A tryptophan, the only one in the target sequence, sits in a loop at the edge of a broad face of β-strands. That face is the binding site considered here, on a transferrin binding protein-like solute binding protein from Neisseria, and the binder is a nanobody.

Target sequence: MTGEQKSYDFVLGDITPTSGSHAVPTSGTATYSGLSLISNIGGGAWSQGTSRFDVDFGRKTINGIVSTSPYTLNLSGNIDGASFNGDKDGISMKGNFYGPNAAELGGVFKGSAIEGDITNFTGSFGAKKQ

Starting nanobody: QVQLVESGGGLVQAGGSLRLSCAASGFTFSFSSFHWYRQAPGKEREWVAAILPAFDDTHYADSVKGRFTISRDNAKNTVYLQMNSLKPEDTAVYYCNVHPIPRSGRVEDYWGQGTQVTVSS

Modelled complex:
């Protein structure tokens, strides 16, 4: 993970750096909007929907909603450097910030069904700062 | 560009083993979900296994549990399907499928070209 970036310029879409002028913010808040995908684990068609995230860089929290008809799922987690992760209400989430100054975020989530409850599912999201 | 290249298929006797590989490029490997599907002649494509690398989580169809193992090598951007105790009913074209995270307002679904597995009685 060295040498190949000797004349490195910041590439849009790379994981956000944790230091320097384009790093993940350490204060303030931001809202992100974008897309989501969800499917039952075990195949089946993927359903496309939306995502929205509220990020508090000072408190290092991230809260989001993934909406695919007929489902609405709440995601919650904490920021660690350029990454975030969380577990809430049976839903696990992990992701990264991308681009300069956390311009985008994206990640994955999964939930397990307990019979008759939340379906056993996996999904992904990608959102751009508003 | 996302590219998926399957390999490792072939002809094998019942009870034998094969390892399939899916070499992947053009996306963030650790935050994608990877699936193996298979399709026998005249049948619909069926799901076989999934790996969710971010969660170190694997899932299998009932028909292959205990016989097949999905795994990954992040350094090589490769997902594997180790198939043991093969049966004639495992005969199919096996496909690798990936869903990268949707970036910059794009949703994408990628499939490899497939690799043939033939299990003789």
């Amino acid at each position: 993970m060295t040498g190949e970036q000797k004349s490195y310029d910041f590439v849009l879409g790379d994981i956000t750096p944790t230091s320097g002028s384009h790093a993940v913010p350490t204060s303030g808040t931001a809202t992100y909007s974008g897309l989501s995908l969800i499917s039952n684990i075990g195949g089946g068609a993927w359903s496309q929907g939306t995502s929205r995230f509220d990020v508090d860089f000072g408190r290092k929290t991230i809260n989001g909603i993934v909406s695919t008809s007929p489902y609405t799922l709440n995601l919650s987690g904490n920021i660690d450097g350029a990454s975030f992760n969380g577990d809430k209400d049976g839903i696990s989430m992990k992701g990264n910030f991308y681009g300069p100054n956390a311009a985008e975020l994206g990640g994955v989530f999964k939930g397990s069904a307990i019979e008759g409850d939340i379906t056993n599912f996996t999904g992904s999201f990608g959102a751009k700062k508003q | 560009q996302v590219q998926l290249v399957e390999s490792g298929g072939g002809l094998v006797q019942a009870g034998g083993s094969l390892r399939l590989s899916c070499a992947a490029s053009g996306f963030t490997f650790s935050f994608s979900s990877f699936h193996w599907y298979r399709q026998a002649p005249g049948k619909e494509r069926e799901w076989v296994a999934a790996i969710l690398p971010a969660f170190d989580d694997t899932h299998y169809a009932d028909s292959v549990k205990g016989r097949f193992t999905i795994s990954r090598d992040n350094a090589k951007n490769t997902v594997y399907l180790q198939m043991n105790s093969l049966k004639p009913e495992d005969t199919a074209v096996y496909y690798c499928n990936v869903h990268p995270i949707p970036r910059s307002g794009r949703v994408e679904d990628y499939w490899g070209q497939g690799t043939q597995v033939t299990v003789s009685s």

All structures and outcomes are computed, so better or worse refers to the predicted quality of an interface that no experiment has tested. Residues are numbered sequentially along each chain, without an antibody numbering scheme. Each candidate carries substitutions in the nanobody and is compared with the parent, the best design up to that point.

What does S33N, in CDR1, do to the starting design?

Prediction: The ranking is about level, and the parent stays. The serine only grazes target W46, whereas the longer asparagine hydrogen-bonds to target T122. The pose shifts, however, and binder H99 loses its hydrogen bond to W46, while binder F31 and I101 lose some packing. These changes may cancel out.

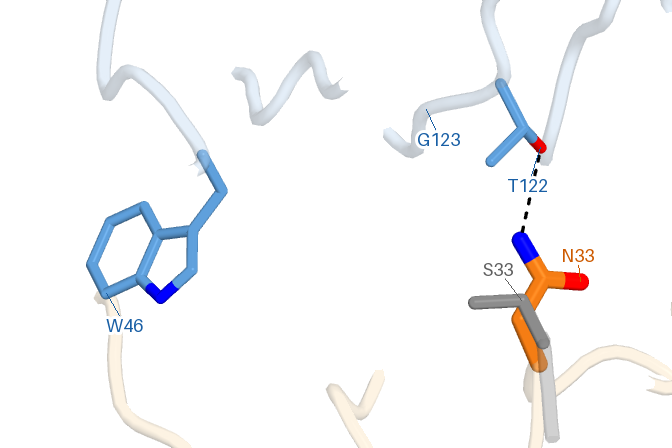
S33N near target W46, T122 and G123, with the old side chain gray, the new one orange and target residues blue. Dashes in these pictures mark polar contacts in a single prediction; some don't hold up in repeat predictions, and the text doesn't count them.

How does T28V, also in CDR1, compare?

Prediction: No real change is expected, so it is not kept. Threonine brushes target Y98, and valine, similar in shape but without the hydroxyl, rests against target L12. This nonpolar contact seems to add little.

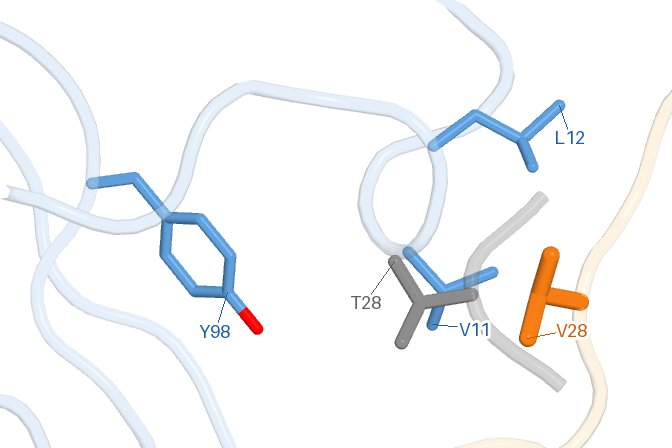
T28V with target V11, L12 and Y98.

What follows from D57N in CDR2?

Prediction: A large loss, and the candidate is dropped. The parent's aspartate lies against target K110 and forms a salt bridge with it. Asparagine is nearly the same size but uncharged, and the nanobody can no longer be placed reliably. The charge pairing probably helps anchor CDR2.

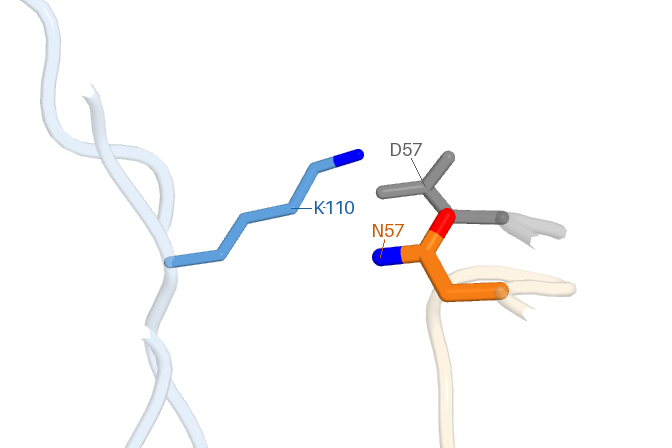
D57N beside target K110.

Where does F31L+S33N, both in CDR1, rank?

Prediction: It ranks better and becomes the parent. F31 lies against target K94, G95, N96 and V108, while the smaller leucine makes only light contact, around target G95 and G106 to V108. N33 again hydrogen-bonds to target T122, and binder S104 loses its bond to target E104. Since S33N alone was neutral, the leucine appears to matter, by itself or with N33, though its looser contacts do not show why.

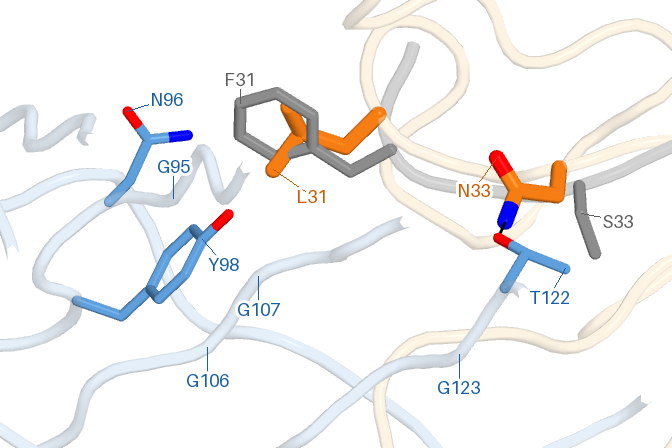
F31L+S33N with target G95, N96, Y98, G106, G107 and T122.

What happens with T28V+R103H, in CDR1 and CDR3?

Prediction: It comes out about even and is set aside. In this parent, R103 forms a salt bridge with target E104, hydrogen-bonds to the backbone of target V11 and leans on L12. Histidine trades all of that for packing against target F10, while V28 just skims Y98. This salt bridge, unlike the one at binder 57, looks dispensable.

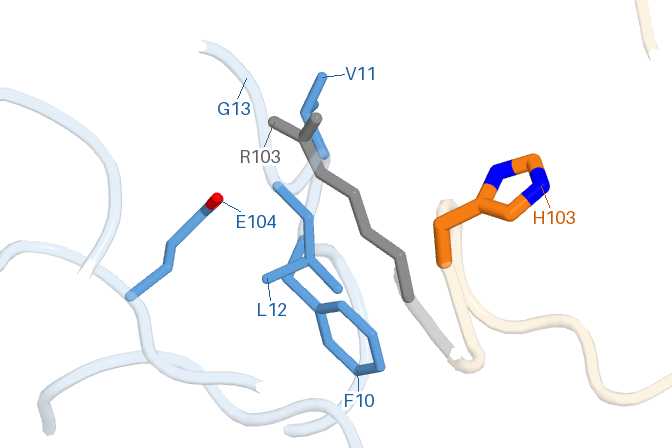
R103H with target F10, V11, L12, G13 and E104.

How does T28P+L31F+F55Y+I101R, spanning all three CDRs, fare?

Prediction: Far worse, so the parent stands. The model finds no dependable arrangement for the complex. In the parent, F55 covers target S92 to K94 and V108 to K110, and I101 lies on target L12, G106 and G107. A hydroxyl or a charge may be hard to bury in those places, but the proline and the restored F31 could also contribute.

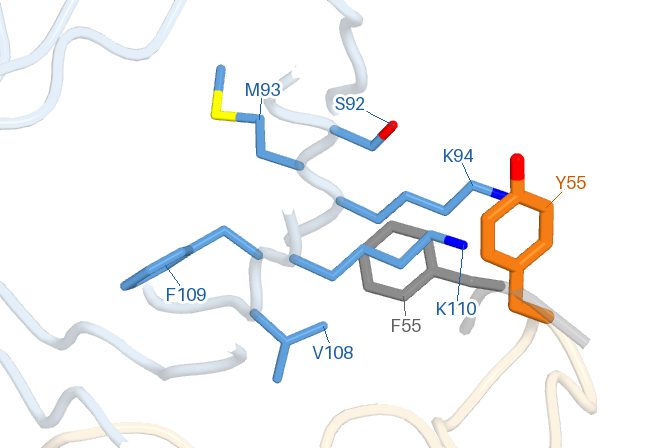
F55Y, laid onto the parent's pose, with target S92 to K94 and V108 to K110.

What is the effect of L31I+I101F, in CDR1 and CDR3?

Prediction: The pair is expected to hurt and is discarded. I31 touches the target as lightly as the leucine does. F101 keeps the isoleucine's contacts with target L12, G106 and G107 and adds Y98. The contacts do not account for the loss, and neither substitution can be singled out.

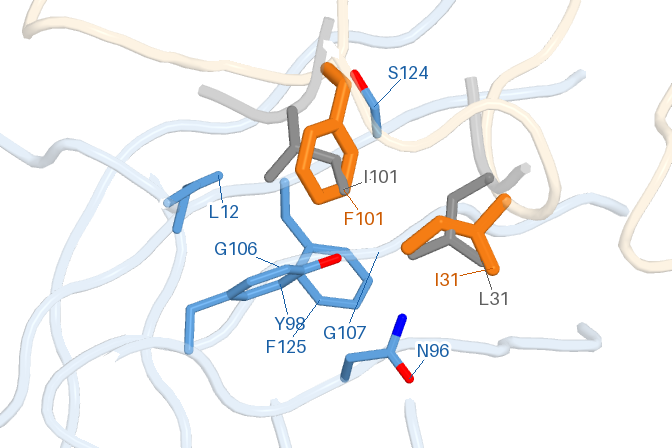
L31I+I101F with target L12, N96, Y98, G106 and G107.

What comes of L52I+F55L in CDR2 together with I101L+Y110Q in CDR3?

Prediction: The candidate ranks much worse and goes no further. L55 no longer reaches target S92 and M93, I52 exchanges target K110 for V108, and binder A54 stops packing against K94. L101 keeps the parent's contacts, and binder position 110 has no lasting contact either way. Poorer coverage by CDR2 is a plausible cause, though it is not isolated.

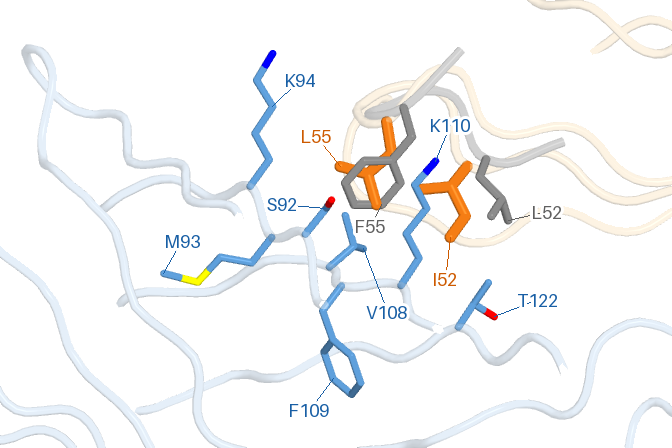
L52I+F55L with target S92, M93, K94, V108, K110 and T122.

How does A54S+I101A, in CDR2 and CDR3, perform?

Prediction: This is a large predicted loss, with no trustworthy pose, and the parent remains. A54 rests on target K94 and hydrogen-bonds to it through the backbone, a bond that serine could in principle keep. Alanine at 101 removes most of the side chain that covers target L12, G106 and G107. That lost bulk may be responsible, but the serine is not ruled out.

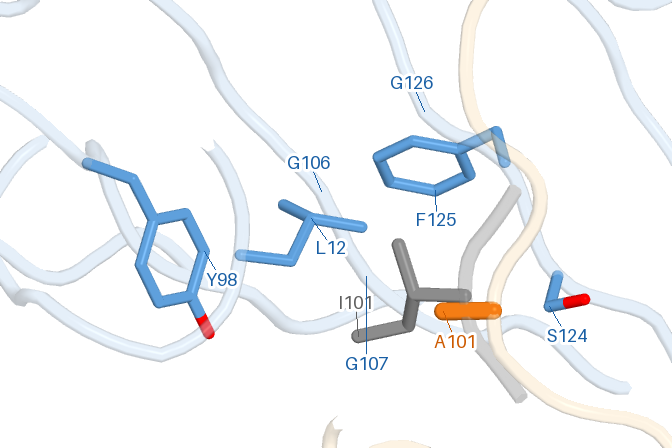
I101A with target L12, Y98, G106, G107 and F125.

And A54L, in CDR2?

Prediction: The ranking hardly moves, and the alanine stays. Leucine packs on target K94 and V108 but lacks the backbone hydrogen bond to K94. Binder L31 picks up target Y98, while binder P102 leaves target S124 and F125. The position seems to have room for a larger side chain without profiting from it.

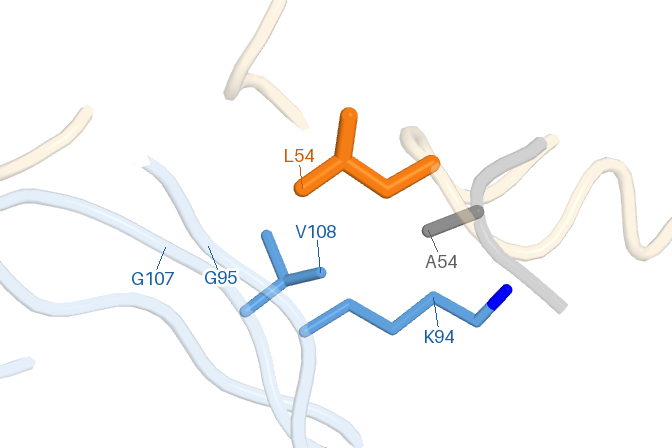
A54L with target K94, G95, G107 and V108.

What does T28V in CDR1 do when joined by P100S+P102T+R103H in CDR3?

Prediction: The combination is expected to help, and all four substitutions pass into the new parent. The pose shifts, and binder I101 moves from target G106 and G107 onto L35, S36 and L37, with a backbone hydrogen bond to target S124. H103 lies against target G13 and Y98 and hydrogen-bonds to E104. S100 and T102 touch only lightly, although P102 had packed on target L35, S124 and F125, and V28 has no persistent contact.

T28V+R103H was neutral on the same parent, which points to the replacement of one or both prolines. Proline restricts the backbone, so its removal may let CDR3 settle with I101 in a more hydrophobic spot.

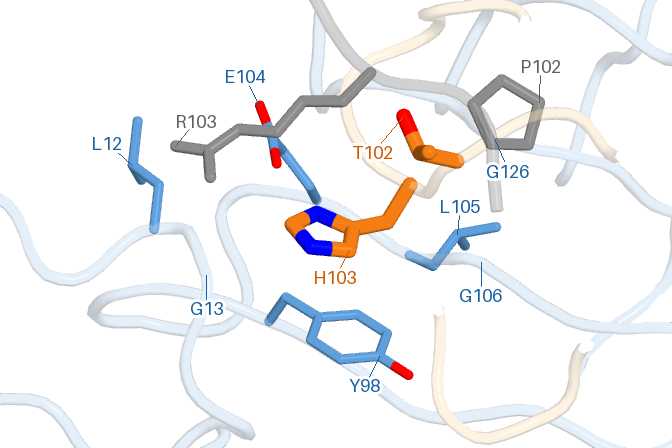
P102T+R103H, with the old binder laid onto the new pose, near target G13, Y98, E104 and G126.

Where does F29V+L52D+H59T+I101L, across the three CDRs, land?

Prediction: Well below the parent, which is retained. No convincing complex emerges. In the parent, F29 covers target Y98, G106 and G107, L52 lies on K110 and T122, H59 meets I41, and I101 sits by L35 and L37. The candidate shrinks two rings, puts a charge in a packed position and reshapes residue 101, any of which might unsettle the fit.

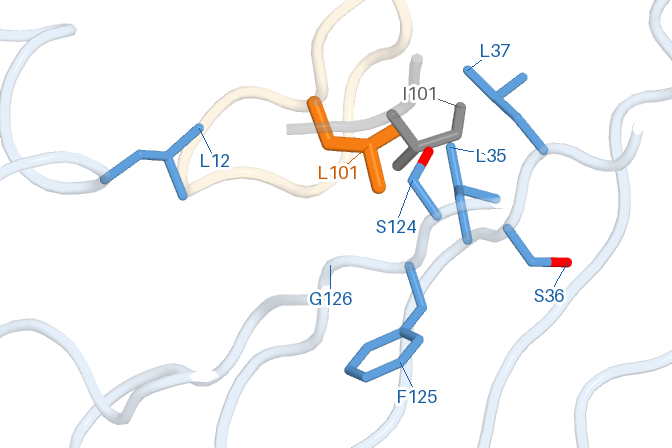
I101L with target L35, S36, L37, S124 and F125.

What is the outcome of L31N+F55L, in CDR1 and CDR2?

Prediction: It is expected to hurt badly and is not carried forward. N31 hydrogen-bonds to target Y98 in place of the leucine's packing on G107 and V108, and L55 falls short of target S92 and K94. The hydrogen bonds from binder N33 to target T122 and from binder A54 to target K94 also vanish. Both substitutions reduce nonpolar coverage of the strands, and either could be at fault.

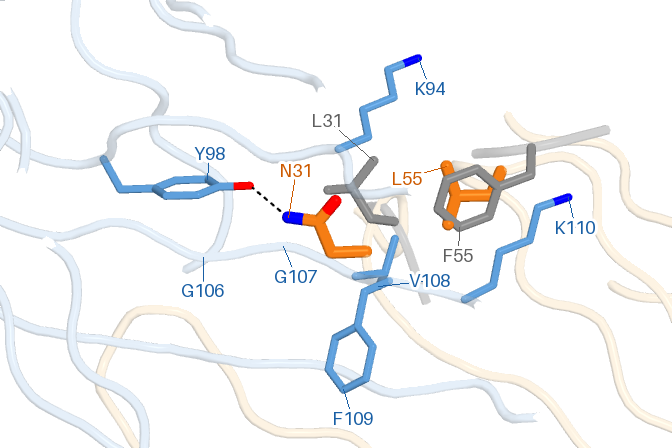
L31N+F55L with target K94, Y98, G107, V108, F109 and K110.

How does N33D, in CDR1, rank?

Prediction: Far worse, so asparagine stays. Aspartate hydrogen-bonds to target S39 instead of T122, and the pose shifts, taking binder F55 off target V108 and binder L52 off K110. Serine and asparagine are both neutral and can donate a hydrogen bond, so a negative side chain that only accepts them may suit this spot poorly.

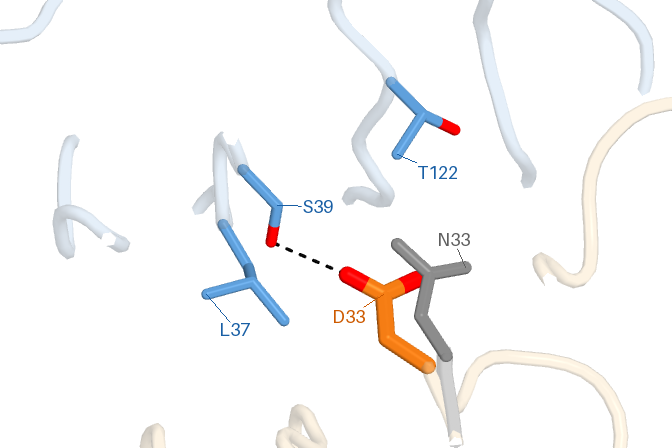
N33D, with the old binder laid onto the new pose, near target L37, S39 and T122.

What about P53V, in CDR2?

Prediction: A predicted gain, making this candidate the parent. Neither proline nor valine keeps a steady hold on the target. Elsewhere, binder D57 now packs against target K110, and binder L31 trades target V108 for K94. The benefit is presumably indirect, perhaps from a change in how the CDR2 backbone sits.

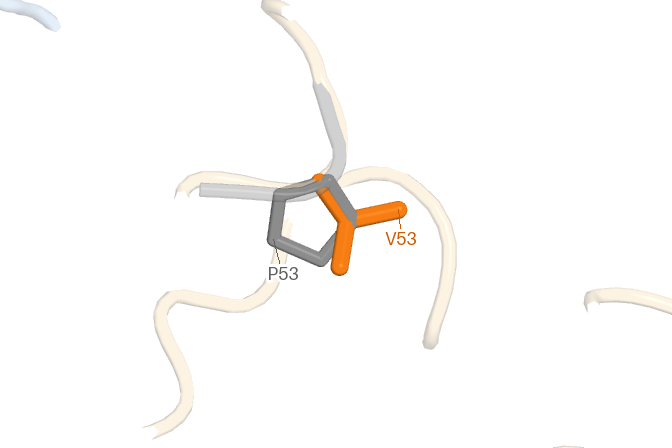
P53V, with no target residue close enough to be drawn.

How does L52M, also in CDR2, compare?

Prediction: It ranks worse, and leucine is kept. Methionine preserves the packing on target K110 and T122 and also reaches I41, so the contacts alone do not explain the result. Its longer, more flexible chain may fit less snugly.

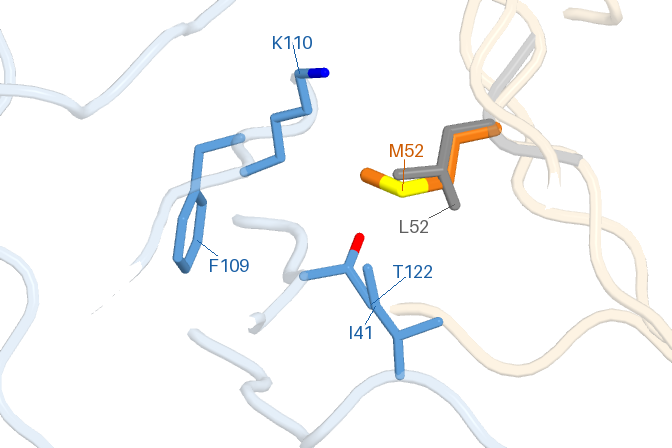
L52M with target I41, F109, K110 and T122.

What results from V28I+F55M+H59F+G105N, involving all three CDRs?

Prediction: A large predicted loss leaves the parent in place. M55 misses target K94, the pose shifts, and binder L31 comes away from K94 and G95. F59 meets target I41 just as histidine does, I28 loses the valine's faint contacts, and N105 grazes target Y8 and F10 instead of L35. Losing the ring at 55 is a suspect, but the other substitutions cloud the case.

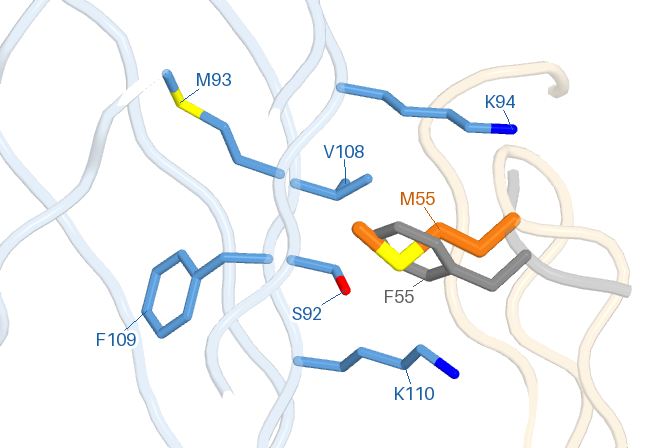
F55M with target S92 to K94 and V108 to K110.

What does H99L+S100G+I101V+H103P, all in CDR3, do?

Prediction: It roughly ties with the parent and is not adopted. L99 packs on target L37 and W46 as histidine does, and G100 is as marginal as the serine. V101 retains the contacts with target L35 to L37 and the backbone bond to S124. P103 packs on target Y98 and E104 without the hydrogen bond. CDR3 seems tolerant when its main contacts survive.

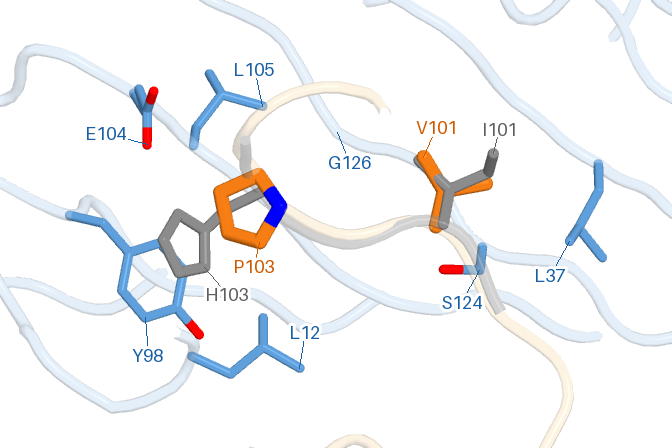
I101V+H103P with target L37, Y98, E104, S124 and G126.

The best design overall is the P53V candidate, which carries T28V+F31L+S33N+P53V+P100S+P102T+R103H. It ranks far better than the starting nanobody, and its interface is predicted with confidence.

Final nanobody: QVQLVESGGGLVQAGGSLRLSCAASGFVFSLSNFHWYRQAPGKEREWVAAILVAFDDTHYADSVKGRFTISRDNAKNTVYLQMNSLKPEDTAVYYCNVHSITHSGRVEDYWGQGTQVTVSS

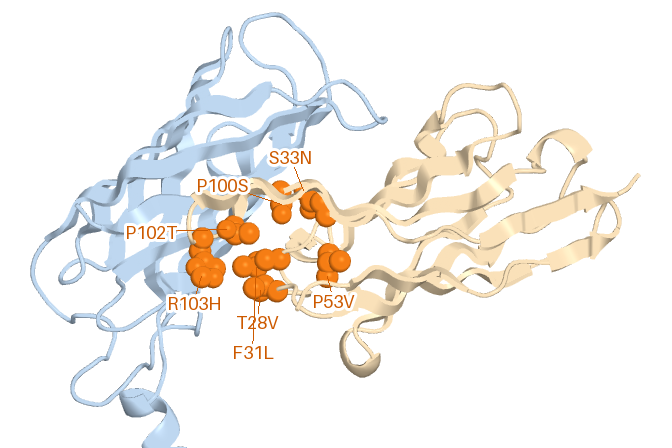
The final complex, with the target pale blue, the binder pale orange and side chains that differ from the start as orange spheres.

For this target, the predictions favor a CDR2 with a negative charge at 57 to pair with target K110, leucine at 52 against K110 and T122, and phenylalanine at 55 across the strands bearing K94 and V108. Every candidate that replaces F55 ranks far worse, though always with other substitutions present. In CDR1 they favor leucine at 31, near target K94 and G95, together with a neutral hydrogen-bonding side chain at 33, facing T122.

In CDR3, the favored arrangement puts a β-branched nonpolar residue at 101, isoleucine or valine, against target L35 and L37, with its backbone bonded to S124. Histidine or leucine at 99 covers target W46, and position 103 needs no positive charge. Binder W47 and H59 complete the interface on the target loop from I41 to G43.

The predictions also favor replacing proline at 53, and at one or both of 100 and 102, although these positions make little contact in the final design. The clearest things to avoid are removing the charge at 57, adding a negative charge at 33 and using methionine at 52.